Substitutions in a helical minibinder directed at MobC

The starting design is a 66-residue minibinder whose two helices, joined by a loop, lie against a largely helical surface of the mobilisation protein MobC from Eubacteriales. All structures and binding effects described here are computed, and none has been tested experimentally.

Target sequence: MEKRKRLEARLTEQELKLIEEKMKKCGIRNKSAFLRKMAIDGCLIQLDLSDVKEMIRLLRINSNNLNQYARKANECGSVYEKDIRELQNQQKLIWVEMRKILENLSKLQK

Starting design: SDDEELKEIIKEYMKLNEKKMKLTKEIGKKLKNGKSIEKVYKDMEDNNEDLEKAAKRADKVLKKMQ

Here is the predicted structure of the unmutated complex.
Amino acid sequence: MEKRKRLEARLTEQELKLIEEKMKKCGIRNKSAFLRKMAIDGCLIQLDLSDVKEMIRLLRINSNNLNQYARKANECGSVYEKDIRELQNQQKLIWVEMRKILENLSKLQK
Amino acid sequence: SDDEELKEIIKEYMKLNEKKMKLTKEIGKKLKNGKSIEKVYKDMEDNNEDLEKAAKRADKVLKKMQ
């Protein structure tokens, strides 16, 4: 069983007042518990939001690329085999990112 | 909660991406066999519309979480 370590931070009086006001609104009296929750969950939430934004960006790019390739294939009756392979590779990369995001979101529930 | 809603949107993204992977393989298969891809192209457009809807839902949730 691992012992707890100490973490310290210097705060202005106004910063401490703001922290105490947030604790009162949440009904949390233990400063250590509040700080651990905010630091851990806050950082994880920011990382997950960045991952979700990146996934949405990649999906929009991939969707546009697929529409262009599908339109050309429909109009011309052919596309190069390497273009299909590139689309498959892009899809695999998106799958990896989505899996990372879902795993990180599962940690937020714990 | 917003976290749970985002999680459900990610699950939808995974399903839509699995469909996209299948459609991409079907395009390659039909082109090798000299077959029309017109139906697969329409399914690709429908899949992209669903992805855009999921992206809009995610944008809305992300704004609430910020």

Binder helix 1 runs past target Leu105, Leu102, Met98, Trp95 and Gln91. Helix 2 returns from target Asn74 toward Leu49, with binder Glu52 and Asp59 forming salt bridges to target Arg60. Each step alters the parent sequence, meaning the best design so far, and all substitutions are in the binder.

Step 1. Y41F+A55Q alters two helix 2 residues: Tyr41, which rests against target Ala70, Arg71 and Asn74, and Ala55, which grazes target Ile56 and Arg60. The predicted affinity conferred by the pair trails that of the parent sequence. The variant cannot be placed reliably on the target, so no contacts show whether the missing hydroxyl or the longer polar side chain is responsible.

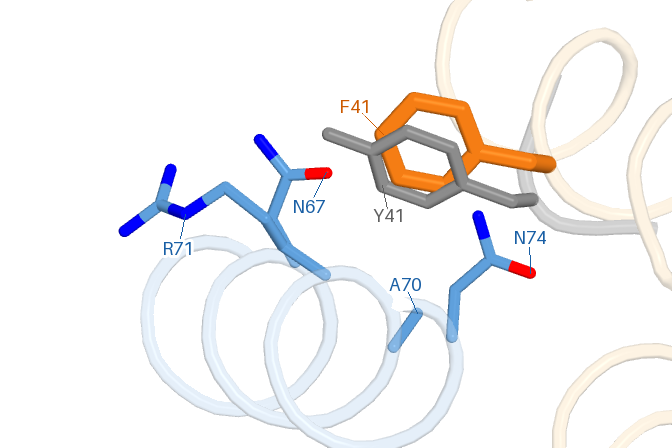
Y41F beside target Asn67, Ala70, Arg71 and Asn74, with the old side chain in gray, the new one in orange and target residues in blue. The close-ups each come from a single predicted structure, whose polar contacts are dashed; the text follows the consensus of the predictions, so the two can differ.

Step 2. D3L replaces an aspartate at the start of helix 1 that lies just within reach of target Leu108. Judged against the parent sequence, the variant's modeled hold on the target is firmer, and D3L is carried forward. Leu3 only brushes target Gln109, while binder Ile10 gains contact with target Met98, binder Leu31 meets target Gly77, and binder Asn17 hydrogen-bonds to target Ser63. With so little direct contact, the benefit may come from removing the negative charge.

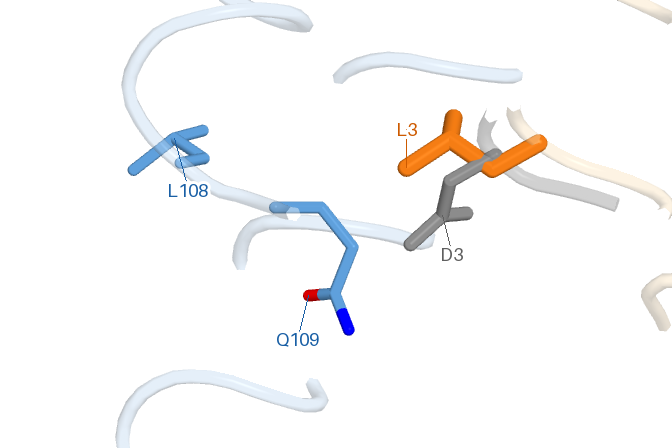
D3L with target Leu108 and Gln109.

Step 3. M14Q+L62Y changes both helices. Binder Met14 lies against target Trp95, Met98 and Arg99, with a backbone hydrogen bond to the tryptophan, and binder Leu62 contacts target Leu49 and Lys53. The variant, set against the parent sequence, is predicted to be a much weaker binder. No dependable bound arrangement emerges. A polar amide in a nonpolar patch and a bulky ring in place of leucine could each be costly, but their effects are not separated.

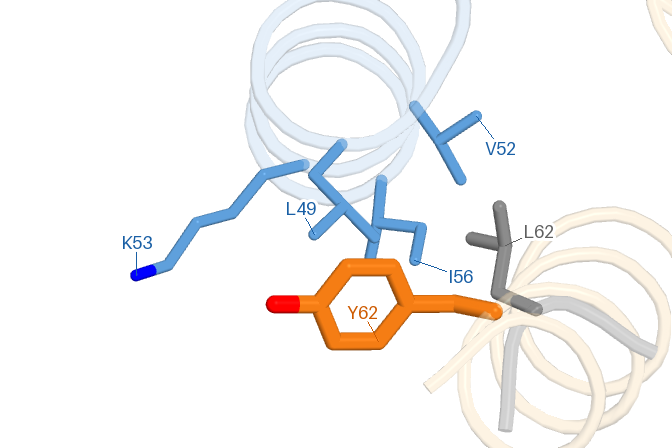
L62Y with target Leu49, Val52, Lys53 and Ile56.

Step 4. L3N puts a neutral polar residue in place of the leucine that skims target Gln109. Predicted engagement of the target persists essentially unchanged, and the parent sequence keeps Leu3. Asn3 makes no lasting target contact, although binder Leu6 gains one with target Leu105. The similar performance of asparagine and leucine suggests that losing aspartate's charge matters more here than adding nonpolar surface.

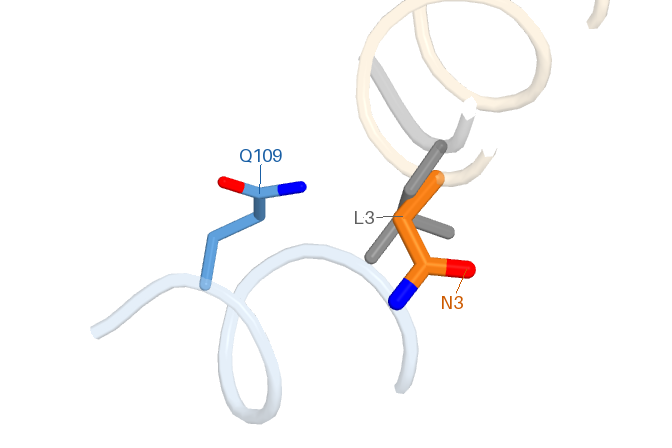
L3N with target Gln109.

Step 5. I10R replaces a helix 1 isoleucine seated among target Val52, Met98 and Leu102. The computed affinity conferred by I10R falls far below that of the parent sequence. The complex is too uncertain for new contacts to be assigned. The likely cause is that a long, charged side chain must shed water to enter this hydrophobic site and finds no countercharge there.

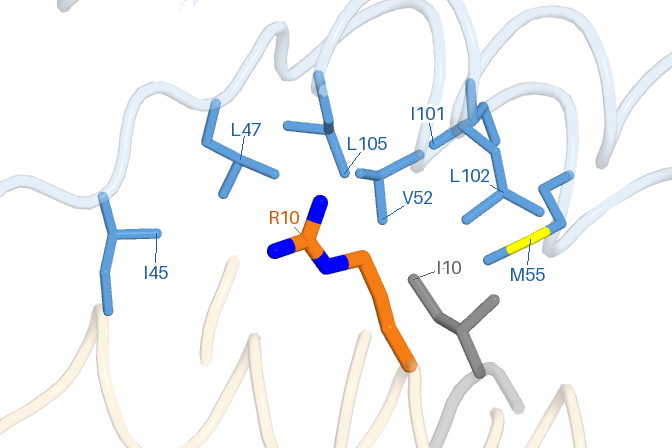
I10R with target Ile45, Leu47, Val52, Met55, Ile101, Leu102 and Leu105.

Step 6. Y13L exchanges a helix 1 tyrosine that leans on target Ile56 and Leu59. Judged against the parent sequence, the variant's predicted hold is far firmer, and the parent sequence becomes D3L+Y13L. Leu13 contacts target Leu59. Binder Asn17 moves its hydrogen bond from target Ser63 to the backbone of target Gln91, and binder Glu18 and Lys20 gain hydrogen bonds to target Trp95 and Ser63, respectively. Binder Ile10 loses target Met98, and binder Met14 loses its backbone hydrogen bond. A smaller, aliphatic side chain plausibly lets the middle of helix 1 settle more favorably.

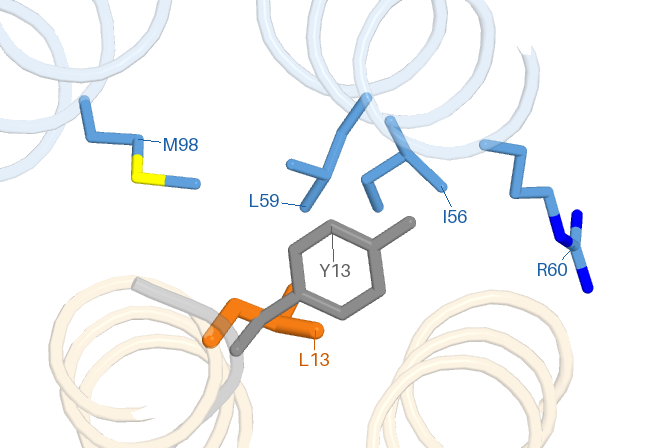
Y13L with target Ile56, Leu59, Arg60 and Met98.

Step 7. I27F+K32N alters the end of helix 1, where Ile27 contacts target Ala70 and Lys32 lightly touches target Glu81. The variant, set against the parent sequence, is expected to be a weaker binder. Phe27 spreads over target Tyr69, Ala70, Ala73 and Ile84, whereas Asn32 has no consistent partner. Binder Leu13 and Leu51 gain contacts, but binder Lys20 no longer rests against target Ser63 and Leu66. The ring may displace the helix, or the lost charge near target Glu81 may matter.

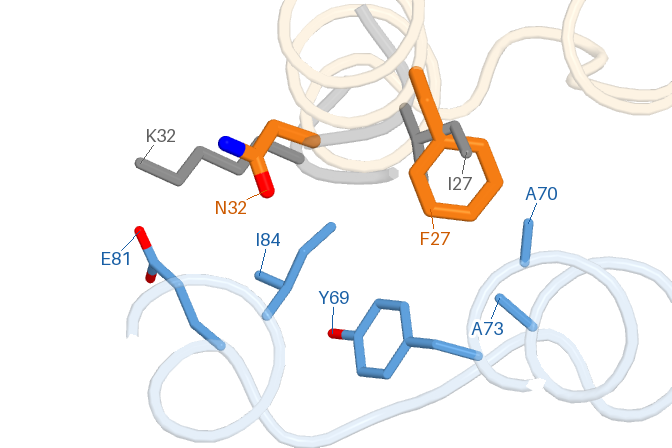
I27F+K32N with target Tyr69, Ala70, Ala73, Glu81 and Ile84.

Step 8. L13F+L62A replaces binder Leu13, next to target Leu59, and binder Leu62, next to target Leu49, Val52 and Lys53. Modeled engagement of the target wanes relative to the parent sequence. Phe13 reaches target Met55, Ile56, Leu59 and Met98, but Ala62 scarcely meets target Leu49. Helix 2 also loses the Asn48 hydrogen bond to target Asn64 and the Asp59 salt bridge to target Arg60. Both a ring at position 13 and an underfilled site at position 62 are plausible causes.

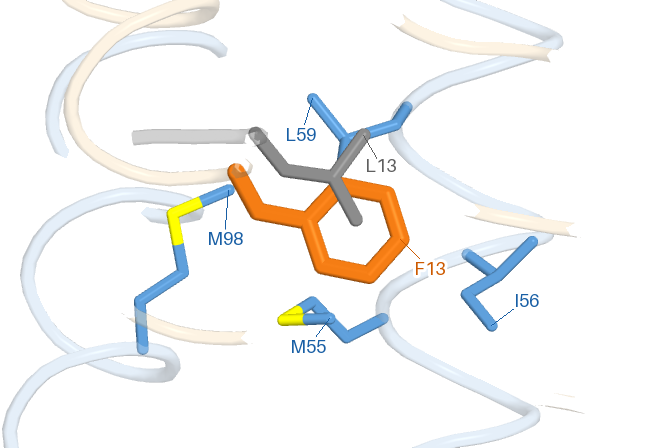
L13F with target Met55, Ile56, Leu59 and Met98.

Step 9. L51F enlarges a helix 2 residue that sits against target Leu59 and Ser63. The affinity predicted for L51F trails that of the parent sequence. Phe51 contacts target Leu59 and Arg60, and binder Leu13 shifts from target Leu59 to Ile56. Despite gains at binder Lys7 and Ile10, the hydrogen bonds from binder Asn17 and Glu18 to target Gln91 and Trp95 disappear. The ring may crowd the region where both binder helices meet target Leu59.

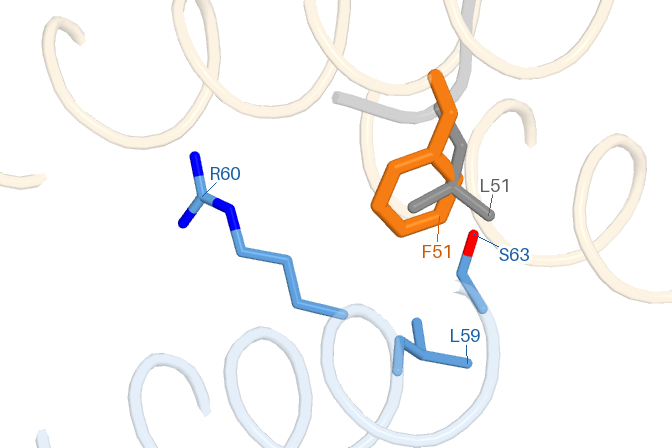
L51F with target Leu59, Arg60 and Ser63.

Step 10. E18W replaces a helix 1 glutamate that lies against target Trp95 and hydrogen-bonds to it. Judged against the parent sequence, the variant's computed hold is neither appreciably firmer nor looser, and Glu18 stays. Trp18 keeps the contact without the hydrogen bond, and binder Met44 gains contact with target Asn67. Aromatic packing may offset the lost bond, or that bond may contribute little.

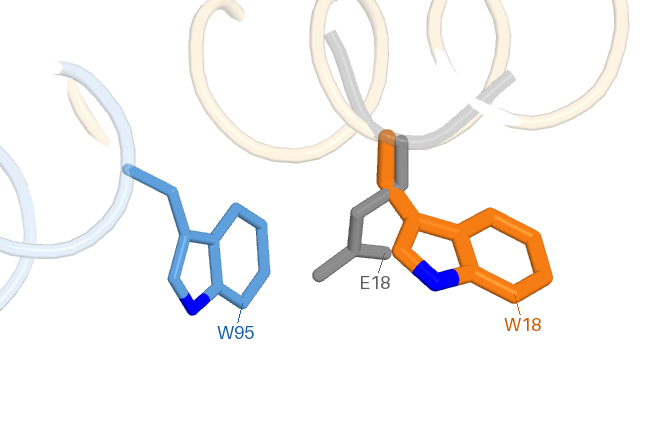
E18W with target Trp95.

Step 11. K7A shortens a helix 1 lysine that extends along target Leu102 and Leu105 and hydrogen-bonds to target Gln109. The variant, set against the parent sequence, is predicted to be a roughly equivalent binder and is not adopted. Ala7 retains only target Leu105, while binder Lys32 forms a salt bridge with target Glu81 and binder Met44 meets target Asn67. The charge and hydrogen bond of Lys7 appear dispensable.

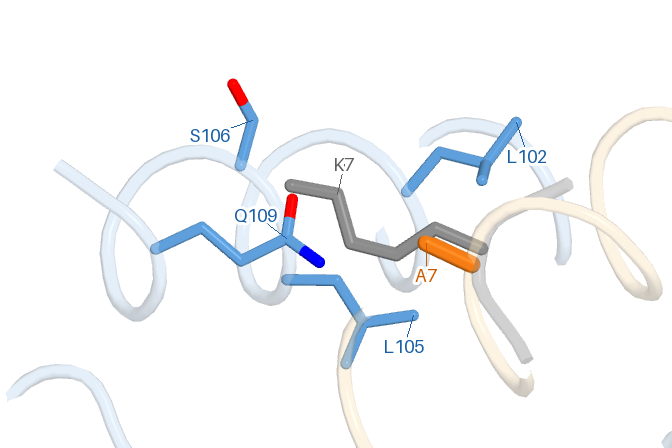
K7A with target Leu102, Leu105, Ser106 and Gln109.

Step 12. K7V+L62W changes the same lysine together with binder Leu62, which contacts target Leu49, Val52 and Lys53. Predicted engagement of the target weakens compared with the parent sequence. Val7 touches target Leu105, and Trp62 meets target Leu49, Ser50 and Lys53 but not Val52. Because position 7 tolerates alanine, a poorly fitting tryptophan is the likelier cause, although neither substitution is tested alone.

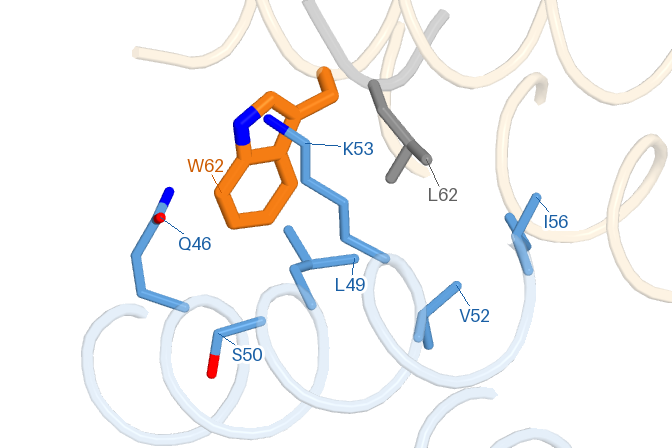
L62W with target Gln46, Leu49, Ser50, Val52, Lys53 and Ile56.

Step 13. K7I+M44V again replaces binder Lys7, beside target Leu102, Leu105 and Gln109, along with helix 2 Met44, which lies on target Leu66 and Ala70. The modeled affinity conferred by the pair exceeds that of the parent sequence, and both substitutions are carried forward. Ile7 contacts target Leu105 and Gln109, and Val44 contacts target Leu66 and Asn67. Binder Lys20 adds a hydrogen bond to target Asn62 and binder Leu31 reaches target Tyr69, while binder Asn48 loses its hydrogen bond to target Ser63. Compact branched side chains may seat the helices better, but neither can be credited separately.

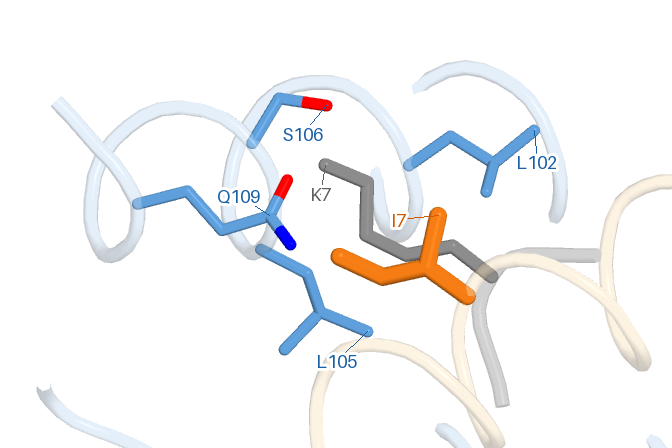
K7I with target Leu102, Leu105, Ser106 and Gln109.

Step 14. K20F+D59S replaces two charged residues. Binder Lys20 hydrogen-bonds to target Asn62 and Ser63 and lies along target Leu66 and Gln91, while binder Asp59 pairs with target Arg60. Judged against the parent sequence, the variant's expected hold is looser. Phe20 touches target Ser63 and Leu66 without hydrogen bonding, and Ser59 makes no persistent target contact. Loss of polar pairing at either site could account for the result.

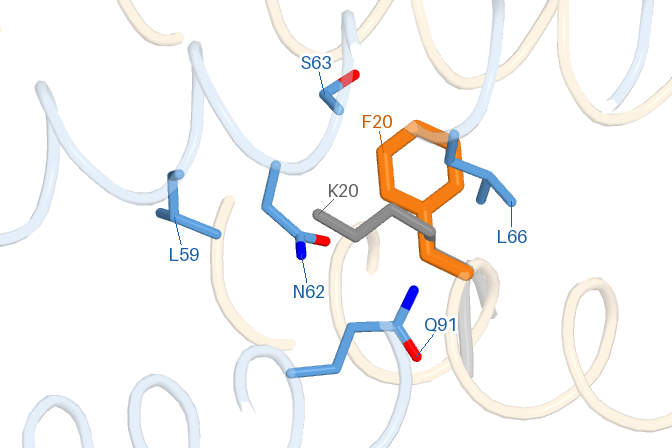
K20F with target Leu59, Asn62, Ser63, Leu66 and Gln91.

Step 15. A55I enlarges the helix 2 alanine that makes only glancing contact with target Ile56 and Arg60. The variant, set against the parent sequence, is computed to bind about equally well, and Ala55 stays. Ile55 fits against target Ile56, Leu59 and Arg60, while binder Leu62 loses target Lys53. There appears to be room for a larger nonpolar residue, with no net benefit from filling it.

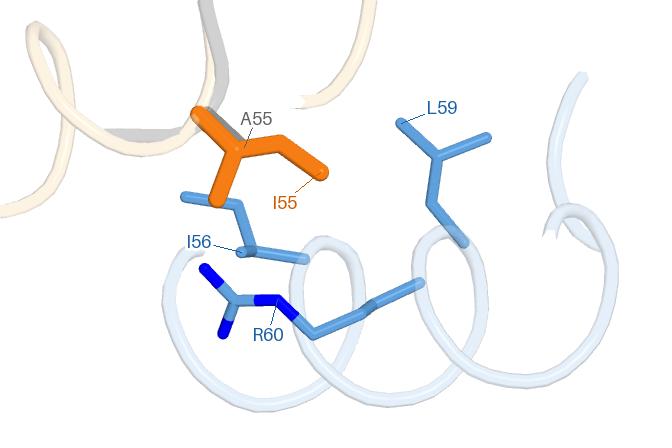
A55I with target Ile56, Leu59 and Arg60.

Step 16. L62I moves the branch point of the binder side chain that contacts target Leu49, Val52 and Lys53. Predicted engagement of the target remains much the same, and the parent sequence keeps Leu62. Ile62 retains target Val52 and Lys53, binder Gln66 gains a hydrogen bond to the latter, and binder Lys32 loses its salt bridge to target Glu81. Preserving size and aliphatic character probably explains the tolerance.

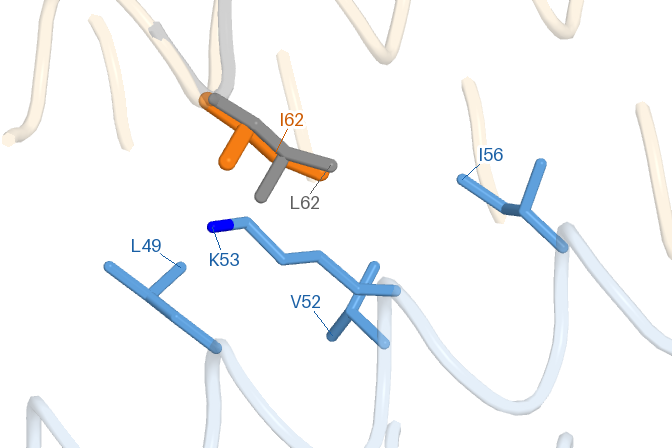
L62I with target Leu49, Val52, Lys53 and Ile56.

The best design overall is D3L+K7I+Y13L+M44V. It has a confidently modeled interface and is predicted to bind far more strongly than the starting design.

Final design: SDLEELIEIIKELMKLNEKKMKLTKEIGKKLKNGKSIEKVYKDVEDNNEDLEKAAKRADKVLKKMQ

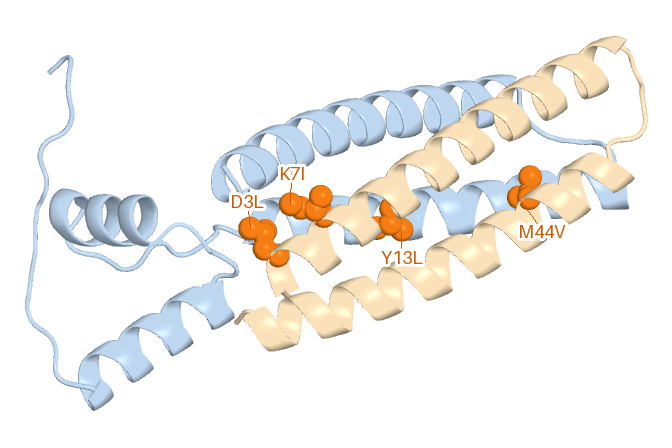
The final complex, with the target in pale blue, the binder in pale orange and the side chains that differ from the starting design as orange spheres.

The predictions favor a binder that meets MobC with medium-sized nonpolar side chains. Binder Ile10 sits against target Val52, Met55 and Leu102, binder Leu13 and Leu51 share target Leu59, and leucine or isoleucine at position 62 covers target Val52. Binder Met14, against target Trp95 and Met98, and Tyr41, against target Ala70 and Asn74, also seem worth keeping, although each is altered only alongside another residue. The predictions further favor an uncharged residue at binder position 3, and Ile7 together with Val44.

Around this core, the favored polar contacts join binder Lys20 to target Asn62 and Ser63, binder Asn17 to the backbone of target Gln91, and binder Glu52 and Asp59 to target Arg60, though none is tested in isolation. Binder positions 7, 18 and 55 allow some variation. The predictions argue most clearly against arginine at position 10, tyrosine at 13 and phenylalanine at 51, and paired substitutions also cast doubt on alanine or aromatic residues at 62. At this interface, a larger ring that touches more of the target is no assurance of stronger predicted binding.